The target is alanine racemase from Faecalibacterium, possibly a single domain of it: MGSVLQVIGIMPLKKNVPHPRTADWKLKTCPECGRECWYQTNNAKLVLRVNPDMKFVCSECALKAGRN

The starting nanobody, numbered sequentially like the target: DVQLVESGGGLVQPGGSLRLSCAASGRTSSIVYSGWFRQAPGKEREFVVAIFWNGITNDAVSLEGRFTISRDNAKNTVYLQINSLRPEDTAVYYCASATNIIIDGLRTPEGYDYWGQGTLVTVSS

Predicted complex (target, then binder):
């Protein structure tokens, strides 16, 4: 019966962080709102090992979702 | 809310080992990862290691594997095993936990929601 916990990964918005801090950041769009986000590839690989079905959204959409 | 309480700090000799404990209470089922930071005098908090709810770990590369995180889910307790202690490991060690994954915050204080009070580790000469 897996976890009842619904966990999402939060991506920083490009407008808030205009330049990547390391070479492994890639641009992605938020699937909920379409805004450009940074997807830090090495951290994303780690998170996907934890939950292969992890959904990634921007911080504003994560706040709006309101689910734990 | 989640409350975290560290224990196990103290005075140790170089080359020794120490195990710190972090007992969690409250809404512990909402925790998705827990970790350890340390803060030496005059320095910023530094990431040490973290563990996800399924046991996968995230280690600080600069610490050369001397720090091992583990968890006892029955006791809601996370441990930090520190081996081959050096004087530069002297610091206040903080337990932290998170209920959300902020992808660029896994190794920074901003990625963690709850914090313990800290436990002091002093490595003598």
């Amino acid at each position: 019966m897996g976890s009842v916990l619904q966990v999402i990964g939060i991506m920083p918005l490009k407008k808030n962080v205009p330049h990547p801090r390391t070479a492994d950041w890639k641009l992605k769009t938020c699937p909920e709102c379409g805004r450009e986000c940074w997807y830090q590839t090495n951290n994303a690989k780690l998170v996907l090992r934890v939950n292969p079905d992890m959904k990634f959204v921007c911080s504003e959409c994560a706040l709006k979702a309101g689910r734990n | 809310d989640v409350q975290l309480v560290e224990s196990g700090g103290g005075l140790v000799q170089p080359g020794g080992s120490l195990r710190l404990s972090c007992a969690a209470s409250g809404r512990t089922s909402s925790i998705v990862y827990s970790g350890w930071f340390r803060q030496a005098p005059g320095k910023e908090r530094e990431f040490v290691v973290a563990i996800f709810w399924n046991g996968i770990t995230n280690d600080a590369v600069s610490l050369e594997g001397r720090f091992t995180i583990s968890r006892d889910n029955a006791k809601n307790t996370v441990y930090l095993q520190i081996n081959s202690l050096r004087p530069e490991d002297t610091a206040v060690y903080y337990c932290a936990s998170a209920t959300n994954i902020i992808i660029d915050g896994l190794r920074t204080p901003e990625g963690y929601d709850y914090w313990g009070q800290g436990t002091l580790v002093t490595v003598s000469s």

Every structure and effect described here comes from computational prediction, not from measurement.

## Trial 1: D104E

Q: In the binder's CDR3 loop, D104 rests against the target's P12 and W25. What happens when D104E lengthens it by one carbon?

A: The mutation is expected to make little difference, and it is not kept. E104 touches the same two residues, so the extra reach seems to offer this ring-lined patch nothing new.

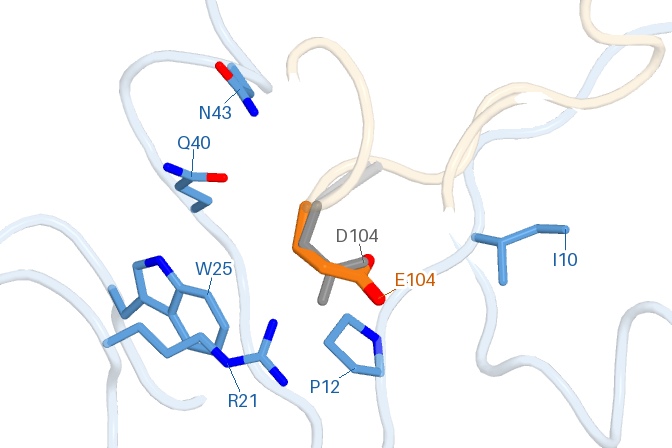
D104E near target P12 and W25, with the old side chain gray, the new one orange and target residues blue. Throughout, dashed lines are the polar contacts of just the one model drawn; the text follows the consensus of the predictions, so the two can differ.

## Trial 2: I103E

Q: Binder I103 nestles among the target's I10, M11, Y39, N43, A44 and F56, while its backbone hydrogen-bonds to I10 and N43. How does I103E fare?

A: It is expected to hurt. The binder can no longer be placed reliably on the target. A carboxylate is costly to strip of water, and this largely nonpolar pocket probably offers little in return.

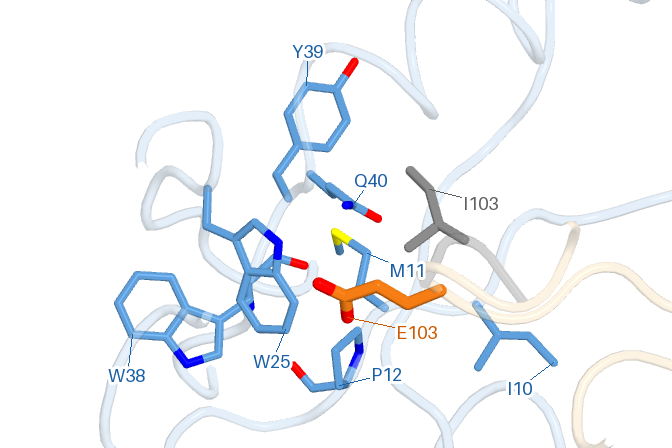
I103E laid onto the parent's pose, near target I10, M11 and Y39.

## Trial 3: I56L

Q: In CDR2, binder I56 lies against R49 and V50 on a target helix. Does I56L, a swap between isomers, matter?

A: Yes, it is expected to hurt, and it leaves the docking uncertain. Leucine is similarly hydrophobic but branches one carbon farther from the backbone, which suggests that shape matters here.

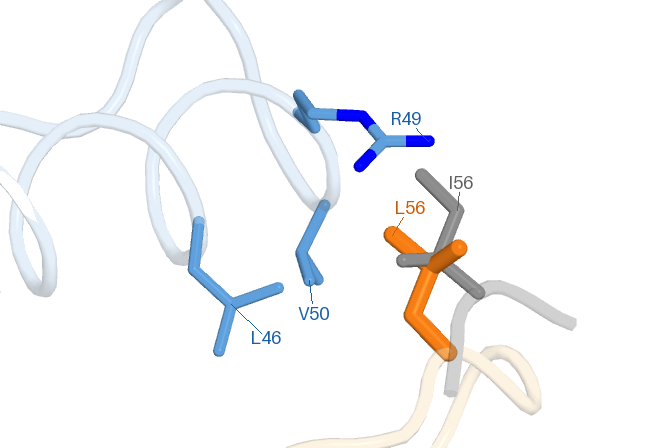
I56L beside target L46, R49 and V50.

## Trial 4: I101F

Q: Binder I101, in CDR3, touches the target's V7, G9 and V47 and shares a backbone hydrogen bond with I10. What does the aromatic ring of I101F do?

A: The ring is expected to hurt. No dependable arrangement of the complex emerges. Phenylalanine may be too broad for a spot where the two backbones must approach closely.

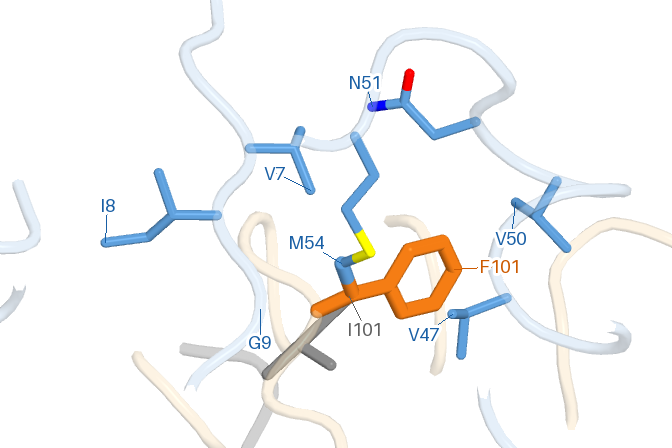
I101F near target V7, G9 and V47.

## Trial 5: I101Y

Q: The parent sequence still has I101 against target V7, G9 and V47. What about I101Y, whose ring carries a hydroxyl?

A: Tyrosine is also expected to hurt, again without a trustworthy pose. Since both aromatics fare poorly, the bulk they share is a likelier cause than the hydroxyl.

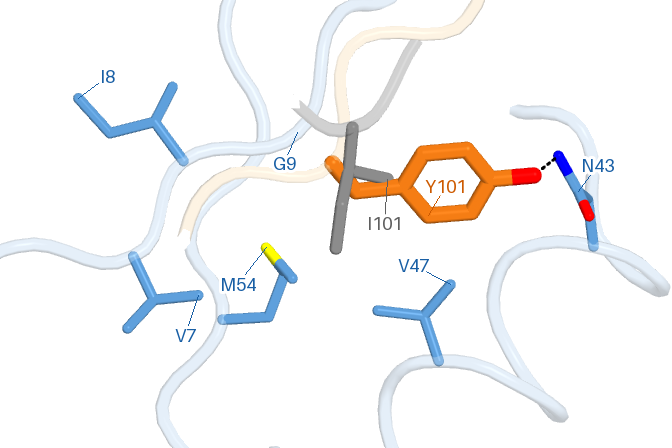
I101Y near target V7, G9 and V47.

## Trial 6: I103W

Q: Binder I103 occupies the pocket that includes target I10, M11 and F56. How does the large, mostly nonpolar side chain of I103W suit it?

A: This mutation is expected to hurt, and the binder's placement becomes unclear. Taken with I103E, the result suggests that the pocket needs a side chain both nonpolar and modest in size.

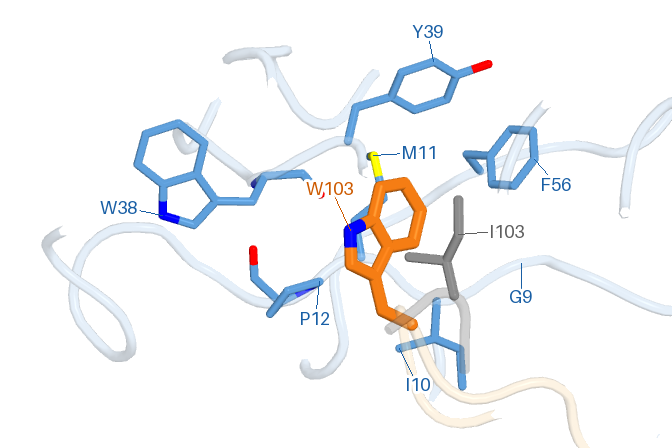
I103W laid onto the parent's pose, near target I10, M11 and F56.

## Trial 7: I56W

Q: Binder I56 covers target R49 and V50, and tryptophan can stack against arginine. What comes of I56W?

A: It is expected to hurt. With no reliable pose, there is no evidence of stacking. Leucine and tryptophan both lack isoleucine's branch next to the backbone, which may be what fits this stretch of helix.

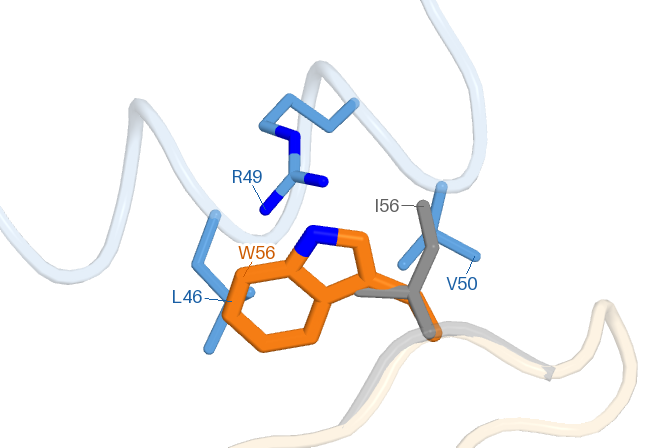
I56W laid onto the parent's pose, beside target L46, R49 and V50.

## Trial 8: R27Y

Q: Binder R27, in CDR1, makes no consistent contact with the target. What follows when R27Y trades its charge for a ring?

A: The expected effect is roughly neutral, so R27 stays. Y27 finds no lasting partner either, as suits a position outside the interface. Elsewhere, binder I101 loses its contact with target G9, at no evident cost.

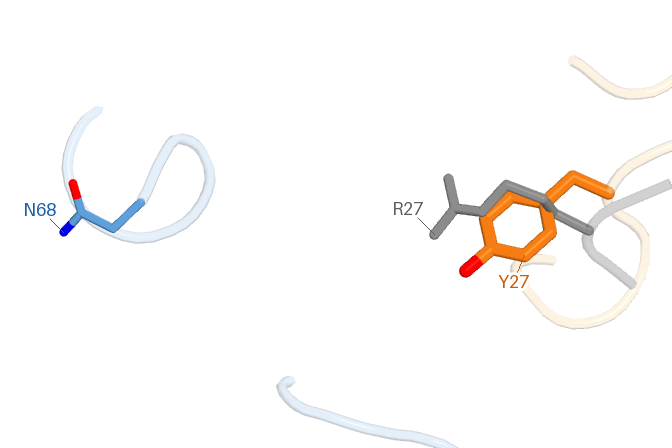
R27Y with target N68.

## Trial 9: F52R

Q: In CDR2, binder F52 presses on the target helix at L46 and V50. How is F52R received there?

A: Arginine is expected to hurt, and the complex does not settle into a clear pose. A flexible, charged side chain is probably a poor substitute for a flat ring over two aliphatic residues.

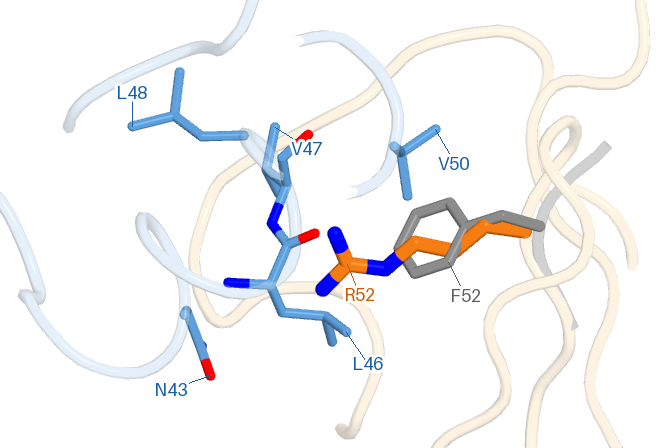
F52R laid onto the parent's pose, near target L46, V47 and V50.

## Trial 10: F52L

Q: F52L keeps a hydrophobic side chain where the binder's ring meets target L46 and V50. Is that enough?

A: Apparently not, as it is expected to hurt and also leaves the pose in doubt. Both results at this position point to a need for the breadth or flatness of phenylalanine.

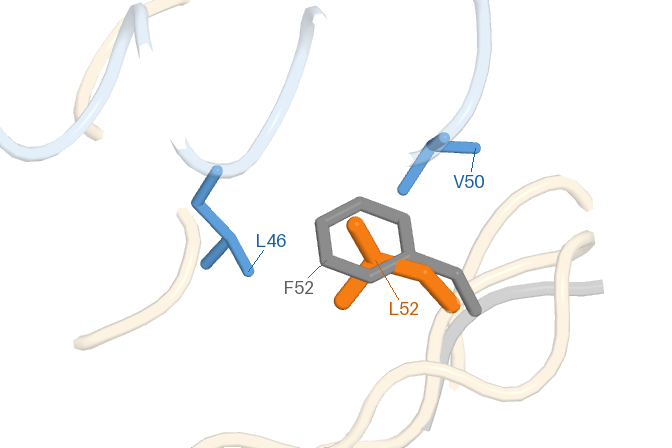
F52L laid onto the parent's pose, beside target L46 and V50.

## Trial 11: N100R

Q: Binder N100, in CDR3, only grazes target I10. What does the long, positive side chain of N100R bring?

A: It is expected to help, and the variant becomes the parent sequence. R100 now lies against I10, perhaps using the nonpolar stem of its side chain. It also comes near the target's R67, but the added packing seems to outweigh any repulsion between the like charges.

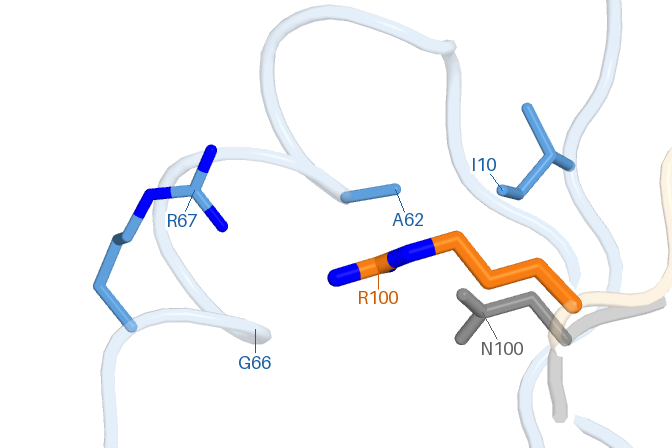
N100R near target I10 and R67.

## Trial 12: T57Y

Q: Binder T57, in CDR2, just brushes target L46. What happens with the much larger side chain of T57Y?

A: It is expected to hurt badly, leaving no credible pose. So faint a contact does not explain so large a loss. Threonine may instead support the shape of the loop, whose neighbouring I56 and N58 both touch the target.

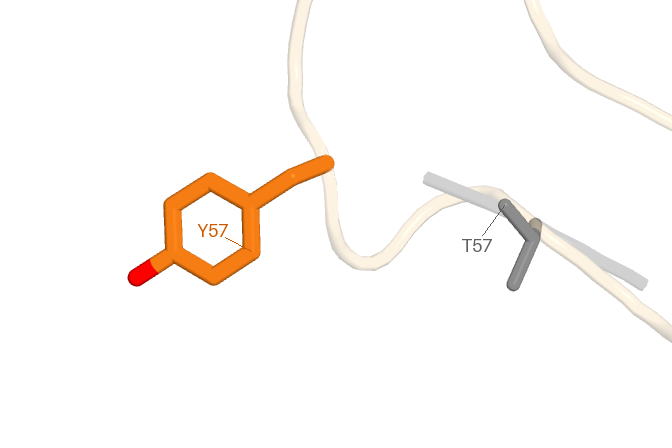
T57Y laid onto the parent's pose, with no target residue close enough to draw.

## Trial 13: D104E

Q: With R100 in the parent sequence, binder D104 still meets target P12 and W25. How does D104E behave in this setting?

A: Once more it is expected to change little, and D104 remains. The glutamate keeps both contacts and adds none, so the length of the acid appears unimportant.

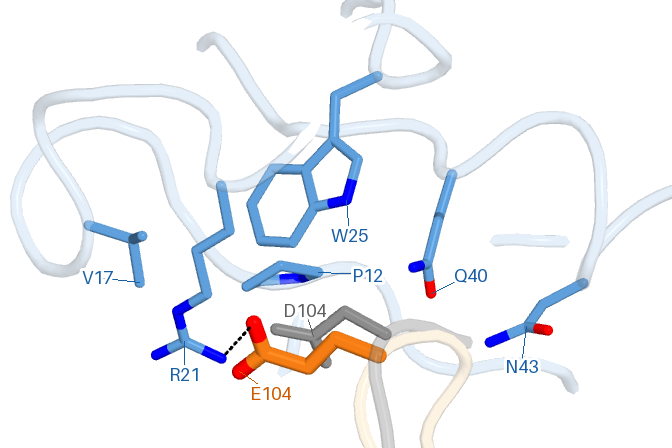
D104E near target P12, R21 and W25.

## Trial 14: I102L

Q: Binder I102, in CDR3, leans on target I10 alone. What is the effect of shifting its branch with I102L?

A: The shift is expected to help, and L102 joins R100 in the parent sequence. Its partner is still I10, so the contacts do not account for the gain. Leucine may simply sit more comfortably there, although the same swap is unfavorable at binder position 56.

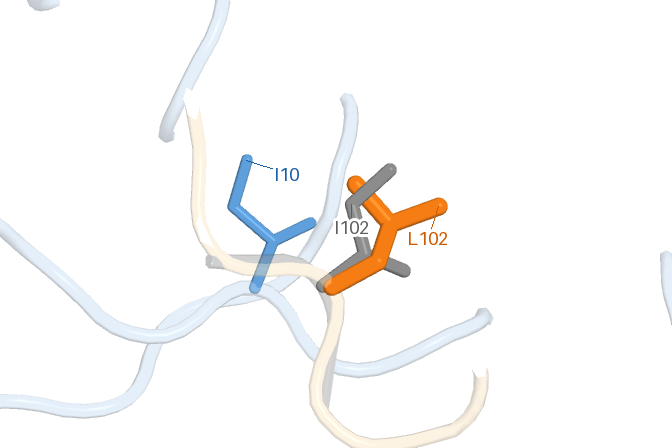
I102L beside target I10.

## Trial 15: L106I

Q: Farther along CDR3, binder L106 rests on target N43. How does the opposite swap, L106I, turn out?

A: It is expected to hurt a great deal, and the docking becomes unreliable. One contact says little about why. A branch beside the backbone could strain the loop that presents residues 101 to 104 to the target.

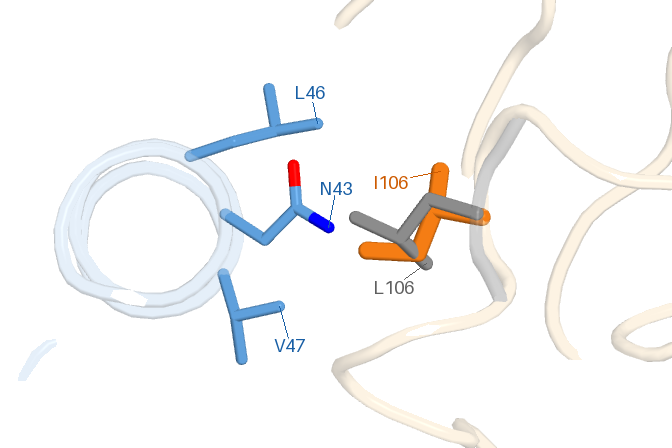
L106I near target N43, L46 and V47.

## Trial 16: D104T

Q: Binder D104 holds a negative charge against target P12 and W25. What does the small, neutral side chain of D104T do?

A: It is expected to help greatly and is carried into the parent sequence. T104 keeps both contacts and adds target W38, while binder I103 gains target V47 and loses Y39. An uncharged side chain with a methyl group probably suits these rings better than either acid does.

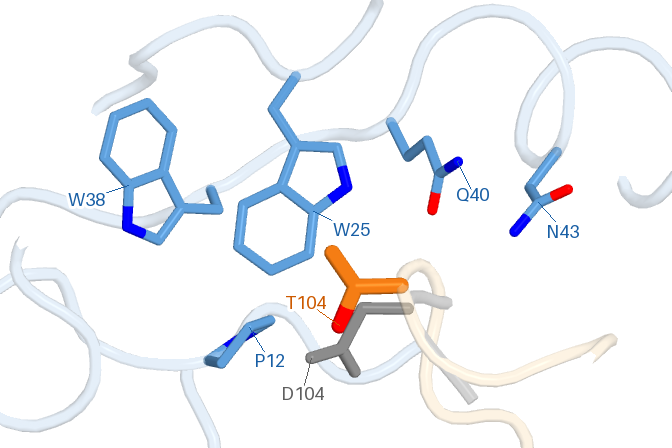
D104T near target P12, W25 and W38.

## Trial 17: V32S

Q: In the parent sequence, the binder's CDR1 residue V32 now touches target Q6. What changes with the smaller, polar V32S?

A: It is expected neither to help nor to hurt appreciably, and V32 is retained. S32 hardly reaches Q6, which suggests that this contact contributes little.

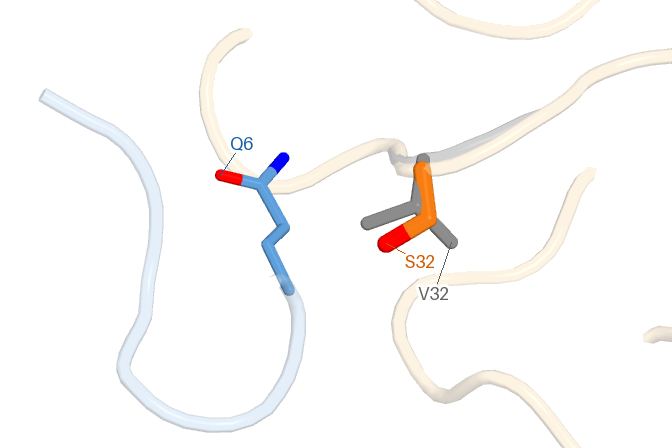
V32S beside target Q6.

## Trial 18: T104P

Q: Binder T104 sits against target P12, W25 and W38. How does T104P, also small and uncharged, compare?

A: Proline is expected to hurt, so T104 stays. P104 keeps P12 and W25 but loses W38. Binder I103 gains target G9 while losing packing against M11 and N43, and binder V32 parts from target Q6. Proline's constrained backbone may shift its neighbour in the pocket, so removing the charge is not the whole story.

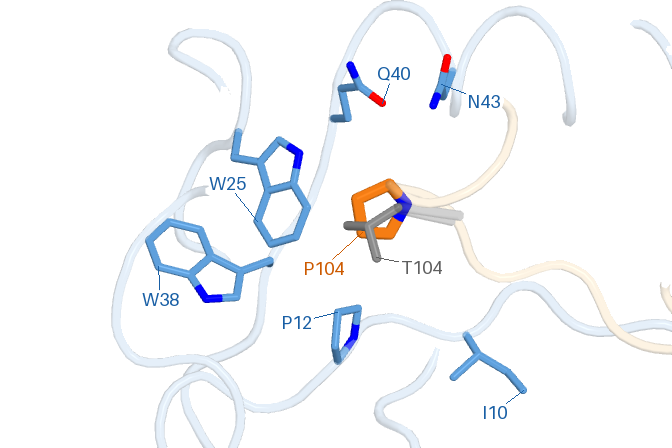
T104P near target P12, W25 and W38.

## What the target wants

The best design carries N100R, I102L and D104T, and its predicted interface is confident and far better than the starting one: DVQLVESGGGLVQPGGSLRLSCAASGRTSSIVYSGWFRQAPGKEREFVVAIFWNGITNDAVSLEGRFTISRDNAKNTVYLQINSLRPEDTAVYYCASATRILITGLRTPEGYDYWGQGTLVTVSS

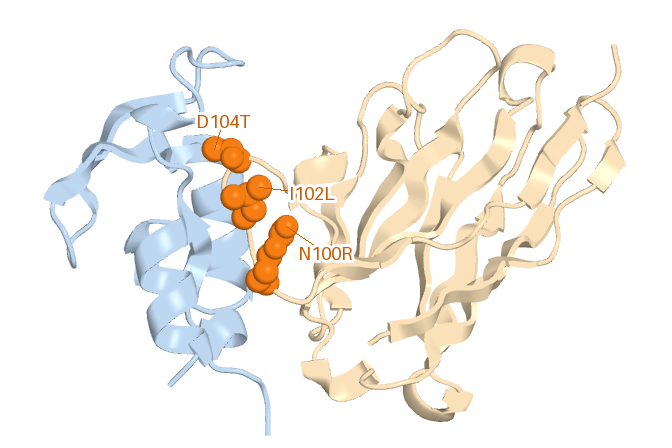
The whole final complex, with the target pale blue, the binder pale orange and the side chains that differ from the start as orange spheres.

The predictions favor a CDR3 that runs along the target's strand, with binder I101 and I103 making backbone hydrogen bonds to target I10. Both positions suit isoleucine, a compact hydrophobe: I101 meets target V47, and I103 fills the pocket of I10, M11, N43, A44, V47 and F56. Around them, the predictions prefer binder R100 against target L5 and I10, L102 on I10, neutral T104 against P12, W25 and W38, and L106 on N43. Binder E110 also forms a salt bridge with target R21, though no trial tests it.

CDR2 covers the target helix at L46, R49 and V50, where the predictions favor the ring of binder F52 and the branched I56, with T57 left in place. Binder W53, N54 and N58 add untested contacts, including a hydrogen bond from N54 to the backbone of target V50. CDR1 positions 27 and 32 tolerate the substitutions tried.

On the binder, the predictions argue against large rings at 56, 57, 101 and 103, charge at 52 and 103, and acids or proline at 104. Even leucine at 52 or 56, or isoleucine at 106, is expected to hurt, so this target appears to select for side-chain shape as well as hydrophobicity.